# A nanobody against a response regulator receiver domain

A phenylalanine on a helix, with an arginine one turn away, marks this site on a response regulator receiver domain-containing protein from Paracoccaceae. The binder is a nanobody. All structures and binding effects here are model predictions, and experiments might show something different.

Target: MSRLILIVEDEILVGLDLSEALHEAGFRTRLARDMFSALRIALEDTVDLATMDVNLAHDTDGVETAIRLRQAHDVPSVFVSASLDGKTRERAQASGPVGFLDKPVATQQLVGVVTRYLAQADAAGPRA

Starting nanobody: EVQLVESGGGLVQAGGSLRLSCVASGITISDDILAWYRQPPGNERDWVATIIGRMTLYADSVKGRFTVSRDNAKNTLYLQMNSLEPEDTATYYCWDYASDIWGQGTLVTVSS

In silico complex, binder last:
């Protein structure tokens, strides 16, 4: 079964663009606009990686979302945000982030980061 | 028509407890994401607690003091608030994610 990428992004058109690009690269995707829906999806499905905007809908925080995804489901995140100050980056370390990308990010750039990370995870392999 | 009605607010001394209720109609709450928000006087609305299926989530400021729960038979969401502090003074709103419907709010005032 193909890998599932959770796209956590409050701007619907951005999320749909990322979803289309990831689908073309062979991934399944699910979209969430806030922490609540992101965590519900992680309960329903096995998520391999999240793409994470810092500012989310409904007064929710992408850093907190990434931390909870890591703690509860061992889901890593790559952060995609317009501006990340040093304090926000420090908070994000608790999630064990894959990386940080500044908006605007080209969709092929994000697909490349996702693909490379998951290829490295496959090469490391689970313990037999 | 989807409707949410909060009750249980009032005046309480610091260290006290209150239980808020949010009765829903027009939806069945067992399948929904439901949340409590609060708006302190003169401030923006802040997230307090959310229930998703069996999972509960809390803002750091209320963790350990507040408990969100639901009673599916009564179609009611609850917020048990213990060890109240003056900073908890706010109008408390319940919110249904799927319908994006808010209640009208119930005022909680915590005196020192």
């Amino acid at each position: 079964m193909s890998r599932l990428i959770l796209i956590v992004e409050d701007e619907i058109l951005v999320g749909l663009d990322l979803s289309e690009a990831l689908h073309e690269a062979g991934f399944r995707t699910r979209l969430a606009r806030d922490m609540f829906s992101a965590l519900r999806i992680a309960l329903e499905d096995t998520v391999d990686l999240a793409t994470m905007d810092v500012n989310l809908a409904h007064d929710t925080d992408g850093v907190e979302t990434a931390i909870r995804l890591r703690q509860a489901h061992d889901v890593p995140s790559v952060f995609v945000s317009a501006s990340l100050d040093g304090k926000t980056r420090e908070r994000a370390q608790a999630s064990g982030p894959v990386g940080f990308l500044d908006k605007p990010v080209a969709t092929q750039q994000l697909v490349g980061v996702v693909t490379r990370y998951l290829a490295q995870a496959d090469a490391a392999g689970p313990r037999a | 028509e989807v409707q949410l009605v909060e009750s249980g607010g009032g005046l309480v001394q610091a260290g006290g407890s209150l239980r808020l209720s949010c009765v829903a109609s027009g939806i069945t709450i067992s399948d929904d994401i439901l949340a409590w928000y609060r708006q302190p006087p003169g401030n923006e609305r802040d997230w307090v607690a959310t229930i998703i299926g069996r999972m509960t989530l809390y803002a750091d400021s209320v963790k350990g003091r507040f408990t969100v729960s639901r009673d599916n038979a009564k179609n009611t969401l609850y917020l048990q608030m213990n060890s109240l502090e003056p900073e908890d003074t706010a109008t408390y709103y319940c919110w249904d994610y799927a319908s994006d419907i808010w209640g009208q709010g119930t005022l909680v005032t915590v005196s020192s």

Numbering is sequential along each chain, without an antibody scheme. The target's F36 meets the binder's I33, W47, T50, I52 and W95, while the binder's Y97 hydrogen-bonds to the target's D34 and S37. Mutations always belong to the binder, and each variant is compared with the template, the best design so far.

## The helix around F36

What does L57Y+W95Q, in CDR2 and CDR3, do to the starting design?

Predicted affinity decreases sharply. L57 lies against the target's L39 and R68, and W95 against F36 and H58. The variant has no reliable pose, but replacing a broad aromatic ring with a polar amide plausibly leaves F36 poorly covered.

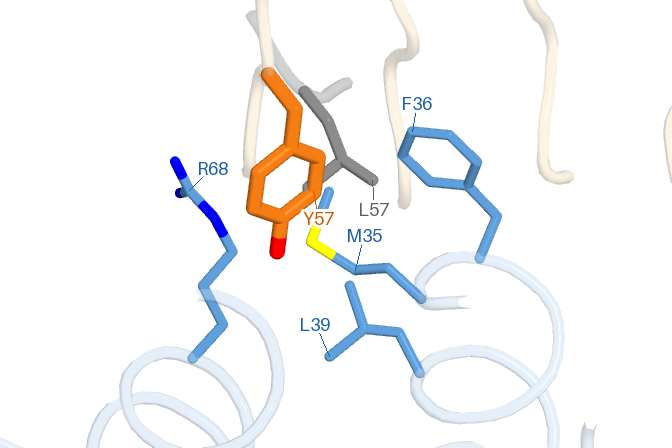
L57Y near the target's M35, F36, L39 and R68; close-ups show old side chains in gray, new ones in orange and target residues in blue. Each close-up shows one of several predicted models, with close polar atoms joined by dashes; the discussion ignores those that don't recur across predictions.

How does I33V+Y97H, in CDR1 and CDR3, compare?

Predicted binding is essentially unchanged, and the template stays. V33 still touches the target's F36 and R40. H97 keeps the hydrogen bonds to D34 and S37 while trading packing on D34 and H58 for F36, suggesting that another polar ring can serve here.

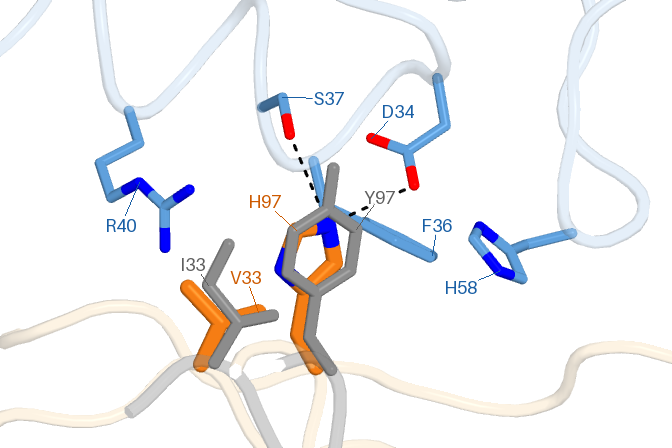
Y97H and I33V with the target's D34, F36, S37, R40 and H58.

What follows from G53R+M55L+L57V, all in CDR2?

Predicted binding is improved, and this becomes the template. Where glycine had no lasting contact, R53 forms a salt bridge with the target's E44, despite the nearby positive R40. L55 preserves packing on L39 and L43, while V57 keeps R68 but loses L39. The bridge may explain the gain, though no variant isolates it.

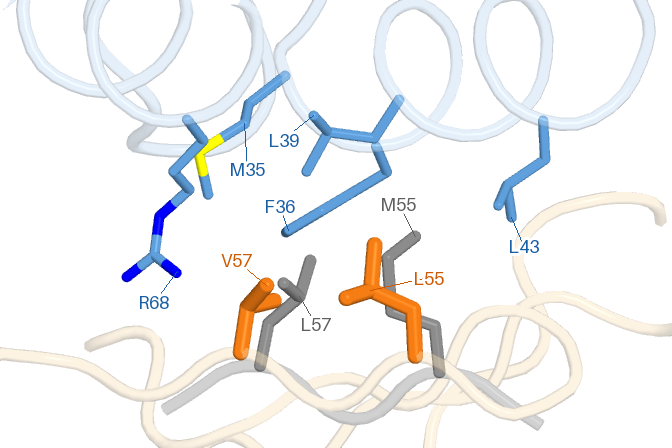
L57V and M55L with the target's M35, F36, L39, L43 and R68.

What is the effect of I52F+V57T+Y97F?

Predicted affinity falls steeply. In the template, I52 nestles against the target's F36, L39 and R40, where phenylalanine may be too bulky. T57 adds polarity beside R68, and F97 lacks tyrosine's hydrogen-bonding hydroxyl. With no dependable pose, these remain possible causes only.

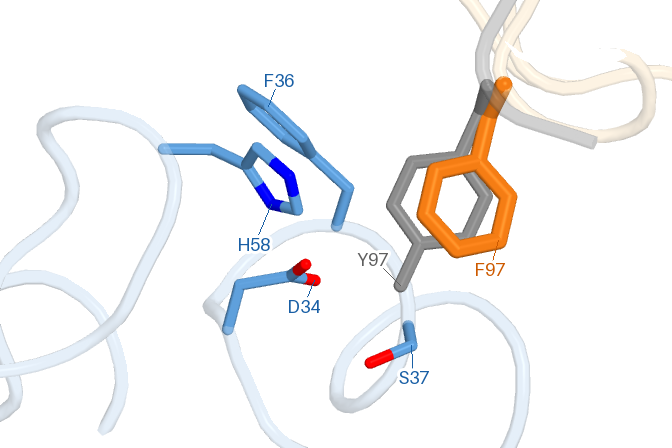
Y97F, overlaid on the template's pose, with the target's D34, F36, S37 and H58.

## CDR3 and the center of the site

How does the CDR3 pair A98D+S99A fare?

It is expected to enhance affinity, and both mutations join the template. Neither original residue holds a steady contact. D98 now forms a salt bridge with the target's R40 while A99 stays uninvolved, so charge pairing is the likelier cause.

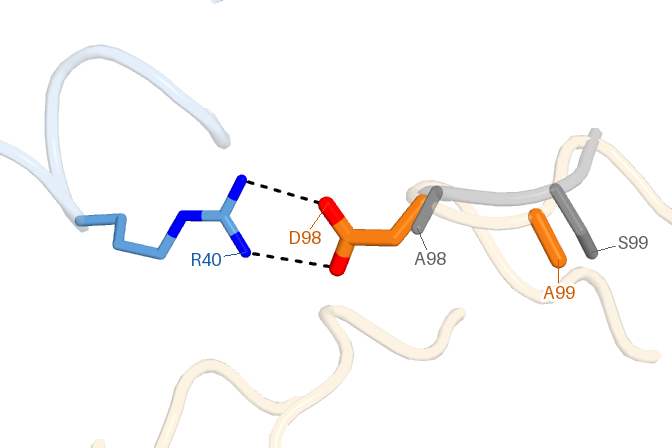
A98D and S99A with the target's R40.

What about I52V+W95M+Y97N?

Predicted binding is greatly reduced. V52 loses the target's L39, and M95 keeps H58 but loses F36. N97 hydrogen-bonds to D34 and H58, giving up the bond to S37 and tyrosine's packing. Together, the smaller side chains probably leave the hydrophobic center underfilled.

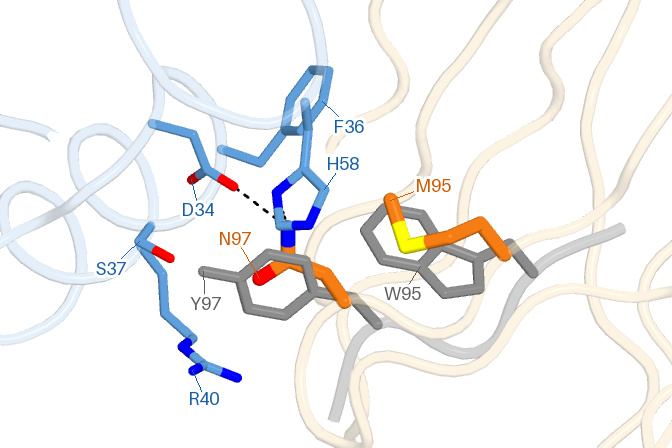
Y97N and W95M with the target's D34, F36, S37, R40 and H58.

What happens with I33E+I52V?

Predicted affinity drops markedly, and no trustworthy pose emerges. Both isoleucines normally rest on the target's F36 and R40. Glutamate might seem to suit R40, but it would also put charge against the F36 ring, while valine offers less packing surface.

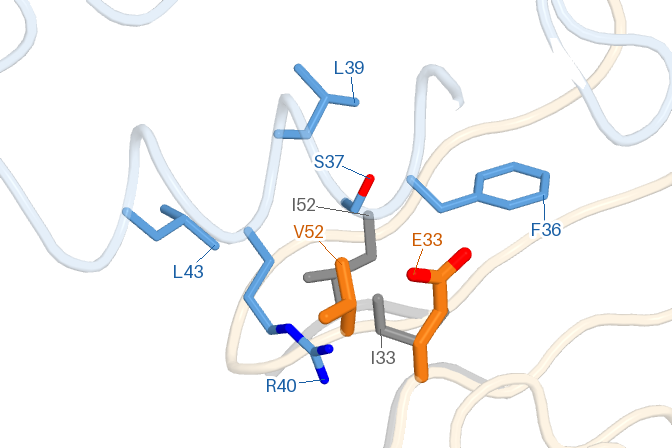
I33E and I52V, overlaid on the template's pose, with the target's F36, S37, L39, R40 and L43.

Where does L55V+V57Y+W95H lead?

Predicted binding is reduced. V55 keeps the target's L43 but loses L39. Y57 leaves R68 to pack on L39 and A72 and hydrogen-bond to H73, while H95 loses tryptophan's hold on F36 and H58.

Elsewhere, the binder's A35 and Y37 gain contact with F36, and W47 with E64, but I52 loses F36 and Y97 its bond to S37. The new contacts apparently do not make up for the disturbed center.

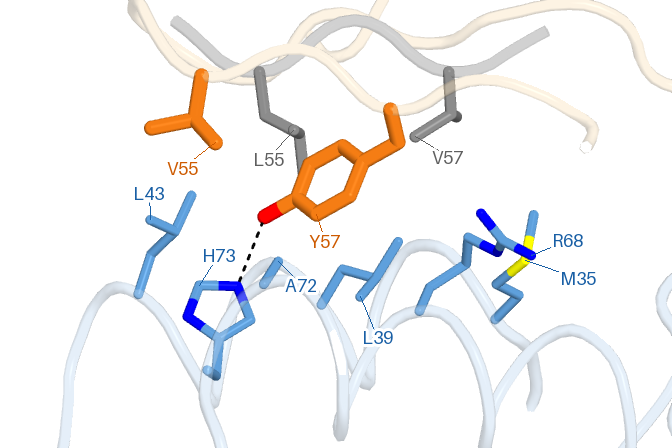
V57Y and L55V with the target's M35, L39, L43, R68, A72 and H73.

## CDR2 and its neighbors

How does I52L+R54E+Y97F perform?

It is expected to reduce affinity substantially, and its placement is uncertain. R54 only grazes the target's L43, so its contacts explain little. Leucine branches differently from isoleucine and may fit F36 less well, while F97 cannot make side-chain hydrogen bonds to D34 and S37.

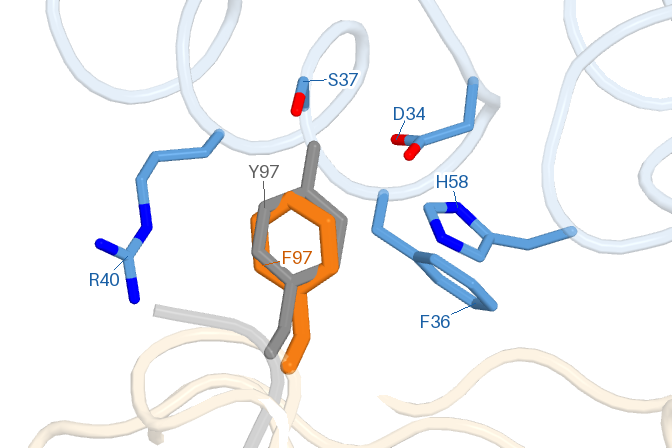
Y97F with the target's D34, F36, S37, R40 and H58.

What comes of T50R+I52T+R53F?

Predicted affinity decreases heavily, with no credible pose. A long, charged arginine replaces the compact T50 against the target's F36, T52 makes the neighboring patch more polar, and F53 cannot form the salt bridge to E44. Any of these could contribute.

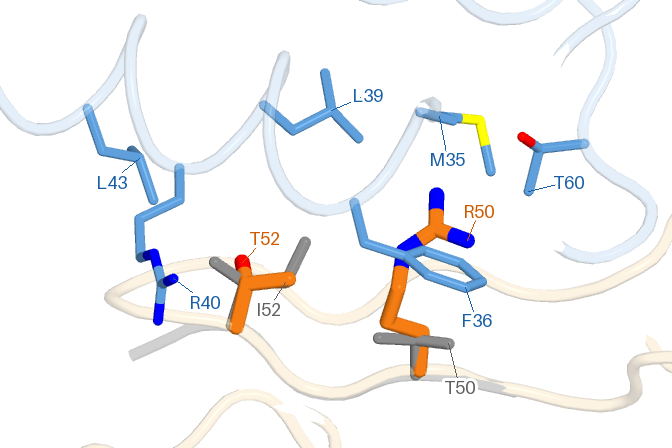
I52T and T50R, overlaid on the template's pose, with the target's M35, F36, L39, R40, L43 and T60.

What does T50W+V57W do?

Predicted binding is much weaker. T50 and V57 are small residues touching the target's F36 and R68, respectively. Tryptophans may crowd these spaces, though no pose is reliable enough to show a clash.

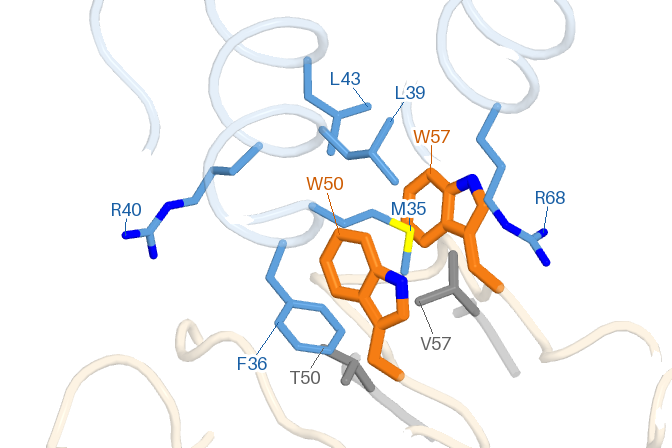
V57W and T50W with the target's M35, F36, L39, R40, L43 and R68.

What is the result of I52F+Y97F+D98K?

Predicted affinity again decreases sharply, without a settled pose. Besides adding bulk near the target's F36 and removing the hydroxyl at position 97, this variant replaces the acidic partner of R40 with lysine, probably turning attraction into repulsion.

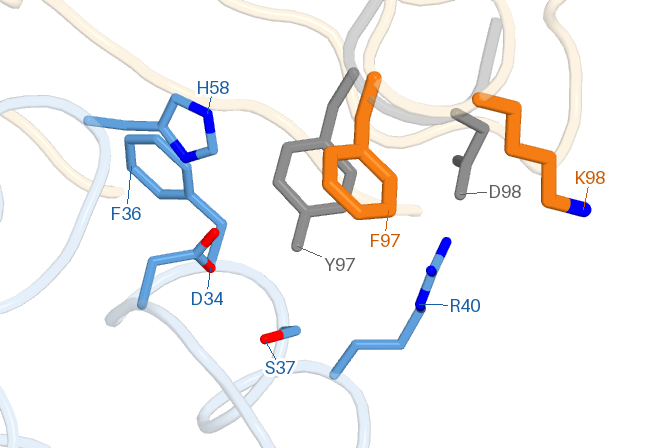
Y97F and D98K, overlaid on the template's pose, with the target's D34, F36, S37, R40 and H58.

How does I52V+Y58F+D98Y turn out?

Predicted binding is strongly reduced, and the pose is unresolved. Y58 bonds to the target's R68 through its backbone, which phenylalanine could also do. Likelier causes are thinner packing at position 52 and loss of the charge that pairs with R40.

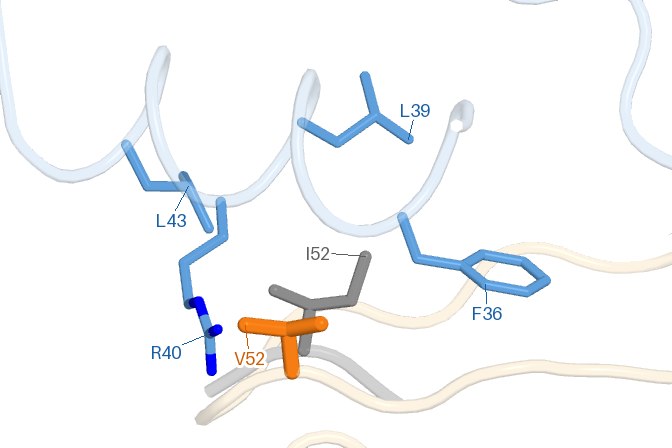
I52V, overlaid on the template's pose, with the target's F36, L39, R40 and L43.

And I52V+Y97P?

A large decrease in affinity is predicted, with no convincing pose. Proline has neither the ring surface nor the hydroxyl that Y97 offers the target's D34, F36 and S37, and it may distort CDR3. Shortening I52 could add to the loss.

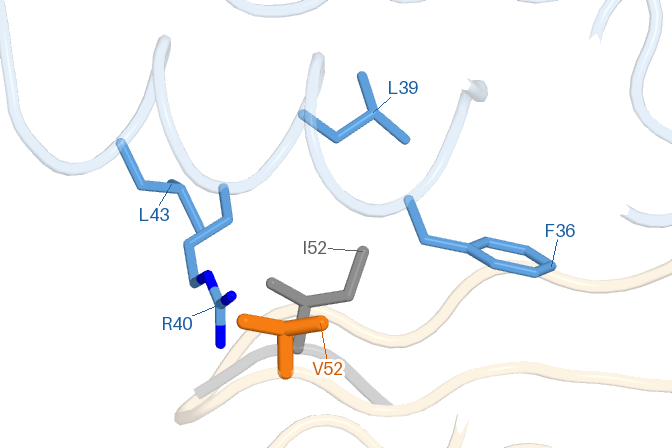
I52V, overlaid on the template's pose, with the target's F36, L39, R40 and L43.

What changes with T50P+I52L+R54K?

Predicted affinity declines steeply, and the binder cannot be placed reliably. K54 conserves charge at a peripheral position. Proline may disrupt the strand that holds T50 against the target's F36, while L52 reshapes the adjacent packing.

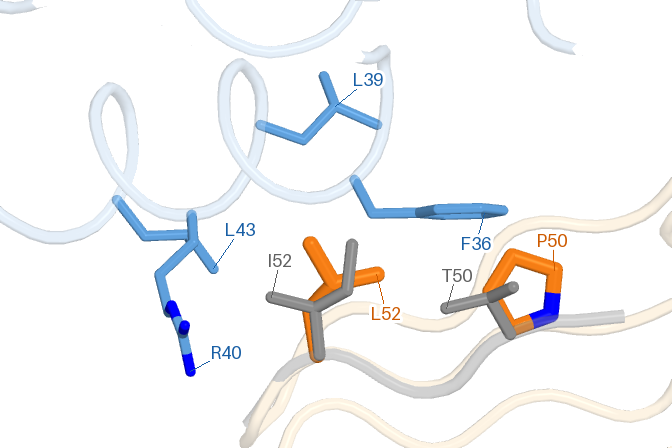
I52L and T50P with the target's F36, L39, R40 and L43.

## Around R40 and L43

How does I33L+I52L+D98K behave?

It is expected to reduce affinity greatly, and yields no firm pose. The leucines stay hydrophobic but alter the surface facing the target's F36 and R40. K98 would set a like charge beside R40, so the leucines cannot be judged separately.

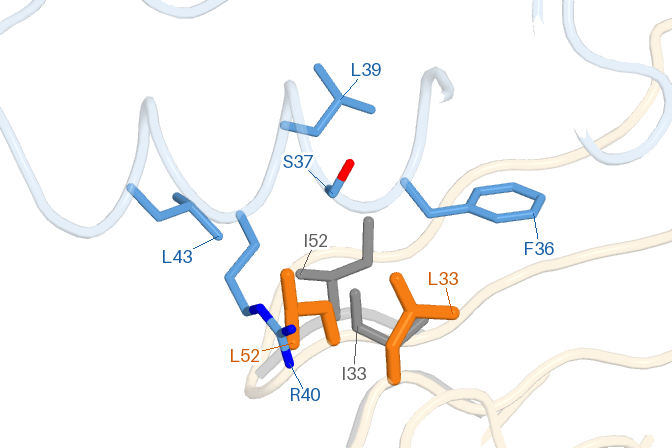
I52L and I33L, overlaid on the template's pose, with the target's F36, S37, L39, R40 and L43.

What does L55V+D98E bring?

Predicted affinity decreases. E98 retains the salt bridge to the target's R40, but V55 slips away from L39 and L43, and the binder's Y97 loses its bond to S37. Valine may be too short here, though the longer glutamate could also shift CDR3.

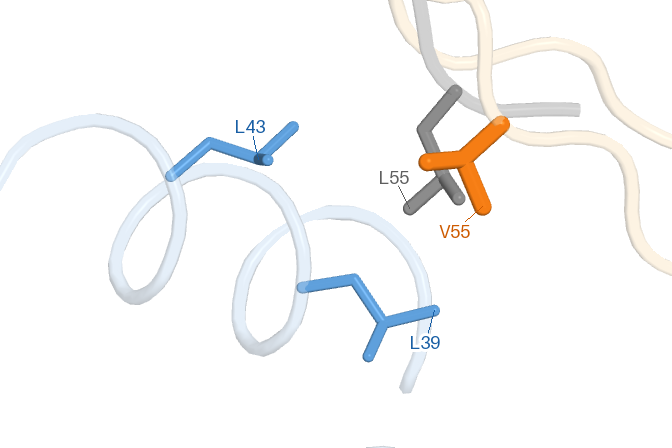
L55V with the target's L39 and L43.

## What this target wants

The best design carries G53R+M55L+L57V+A98D+S99A. Its predicted binding is much improved over the start, with moderate confidence in the modelled interface.

Final nanobody: EVQLVESGGGLVQAGGSLRLSCVASGITISDDILAWYRQPPGNERDWVATIIRRLTVYADSVKGRFTVSRDNAKNTLYLQMNSLEPEDTATYYCWDYDADIWGQGTLVTVSS

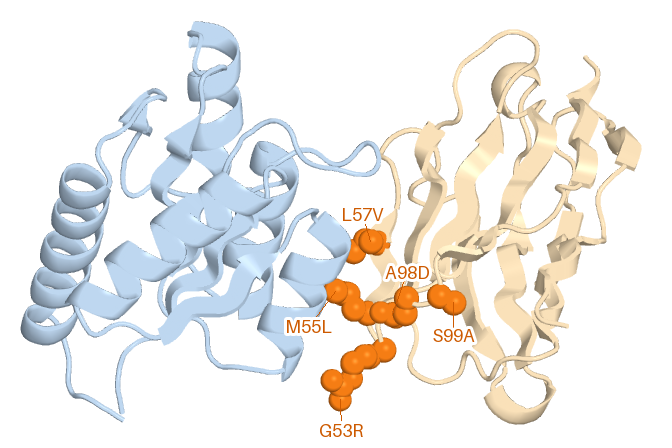
The final complex, with the target in pale blue, the binder in pale orange and side chains that differ from the start as orange spheres.

The predictions favor a close hydrophobic fit around the target's F36, built from the binder's I33 (or possibly valine), W47, compact T50, I52 and W95. Position 97 suits a hydrogen-bonding ring, tyrosine or perhaps histidine, facing D34 and S37. Around this center, they favor arginine at 53 for E44, aspartate at 98 for R40, leucine or methionine at 55 for L39 and L43, and a modest aliphatic residue at 57 beside R68.

They disfavor bulk or proline at 50, charge against F36, valine at 55, smaller residues at 95, phenylalanine at 97 and lysine at 98. Every variant replacing I52 has much weaker predicted binding, so isoleucine is the safest choice there. All variants combine mutations, however, so each single-position preference remains an inference.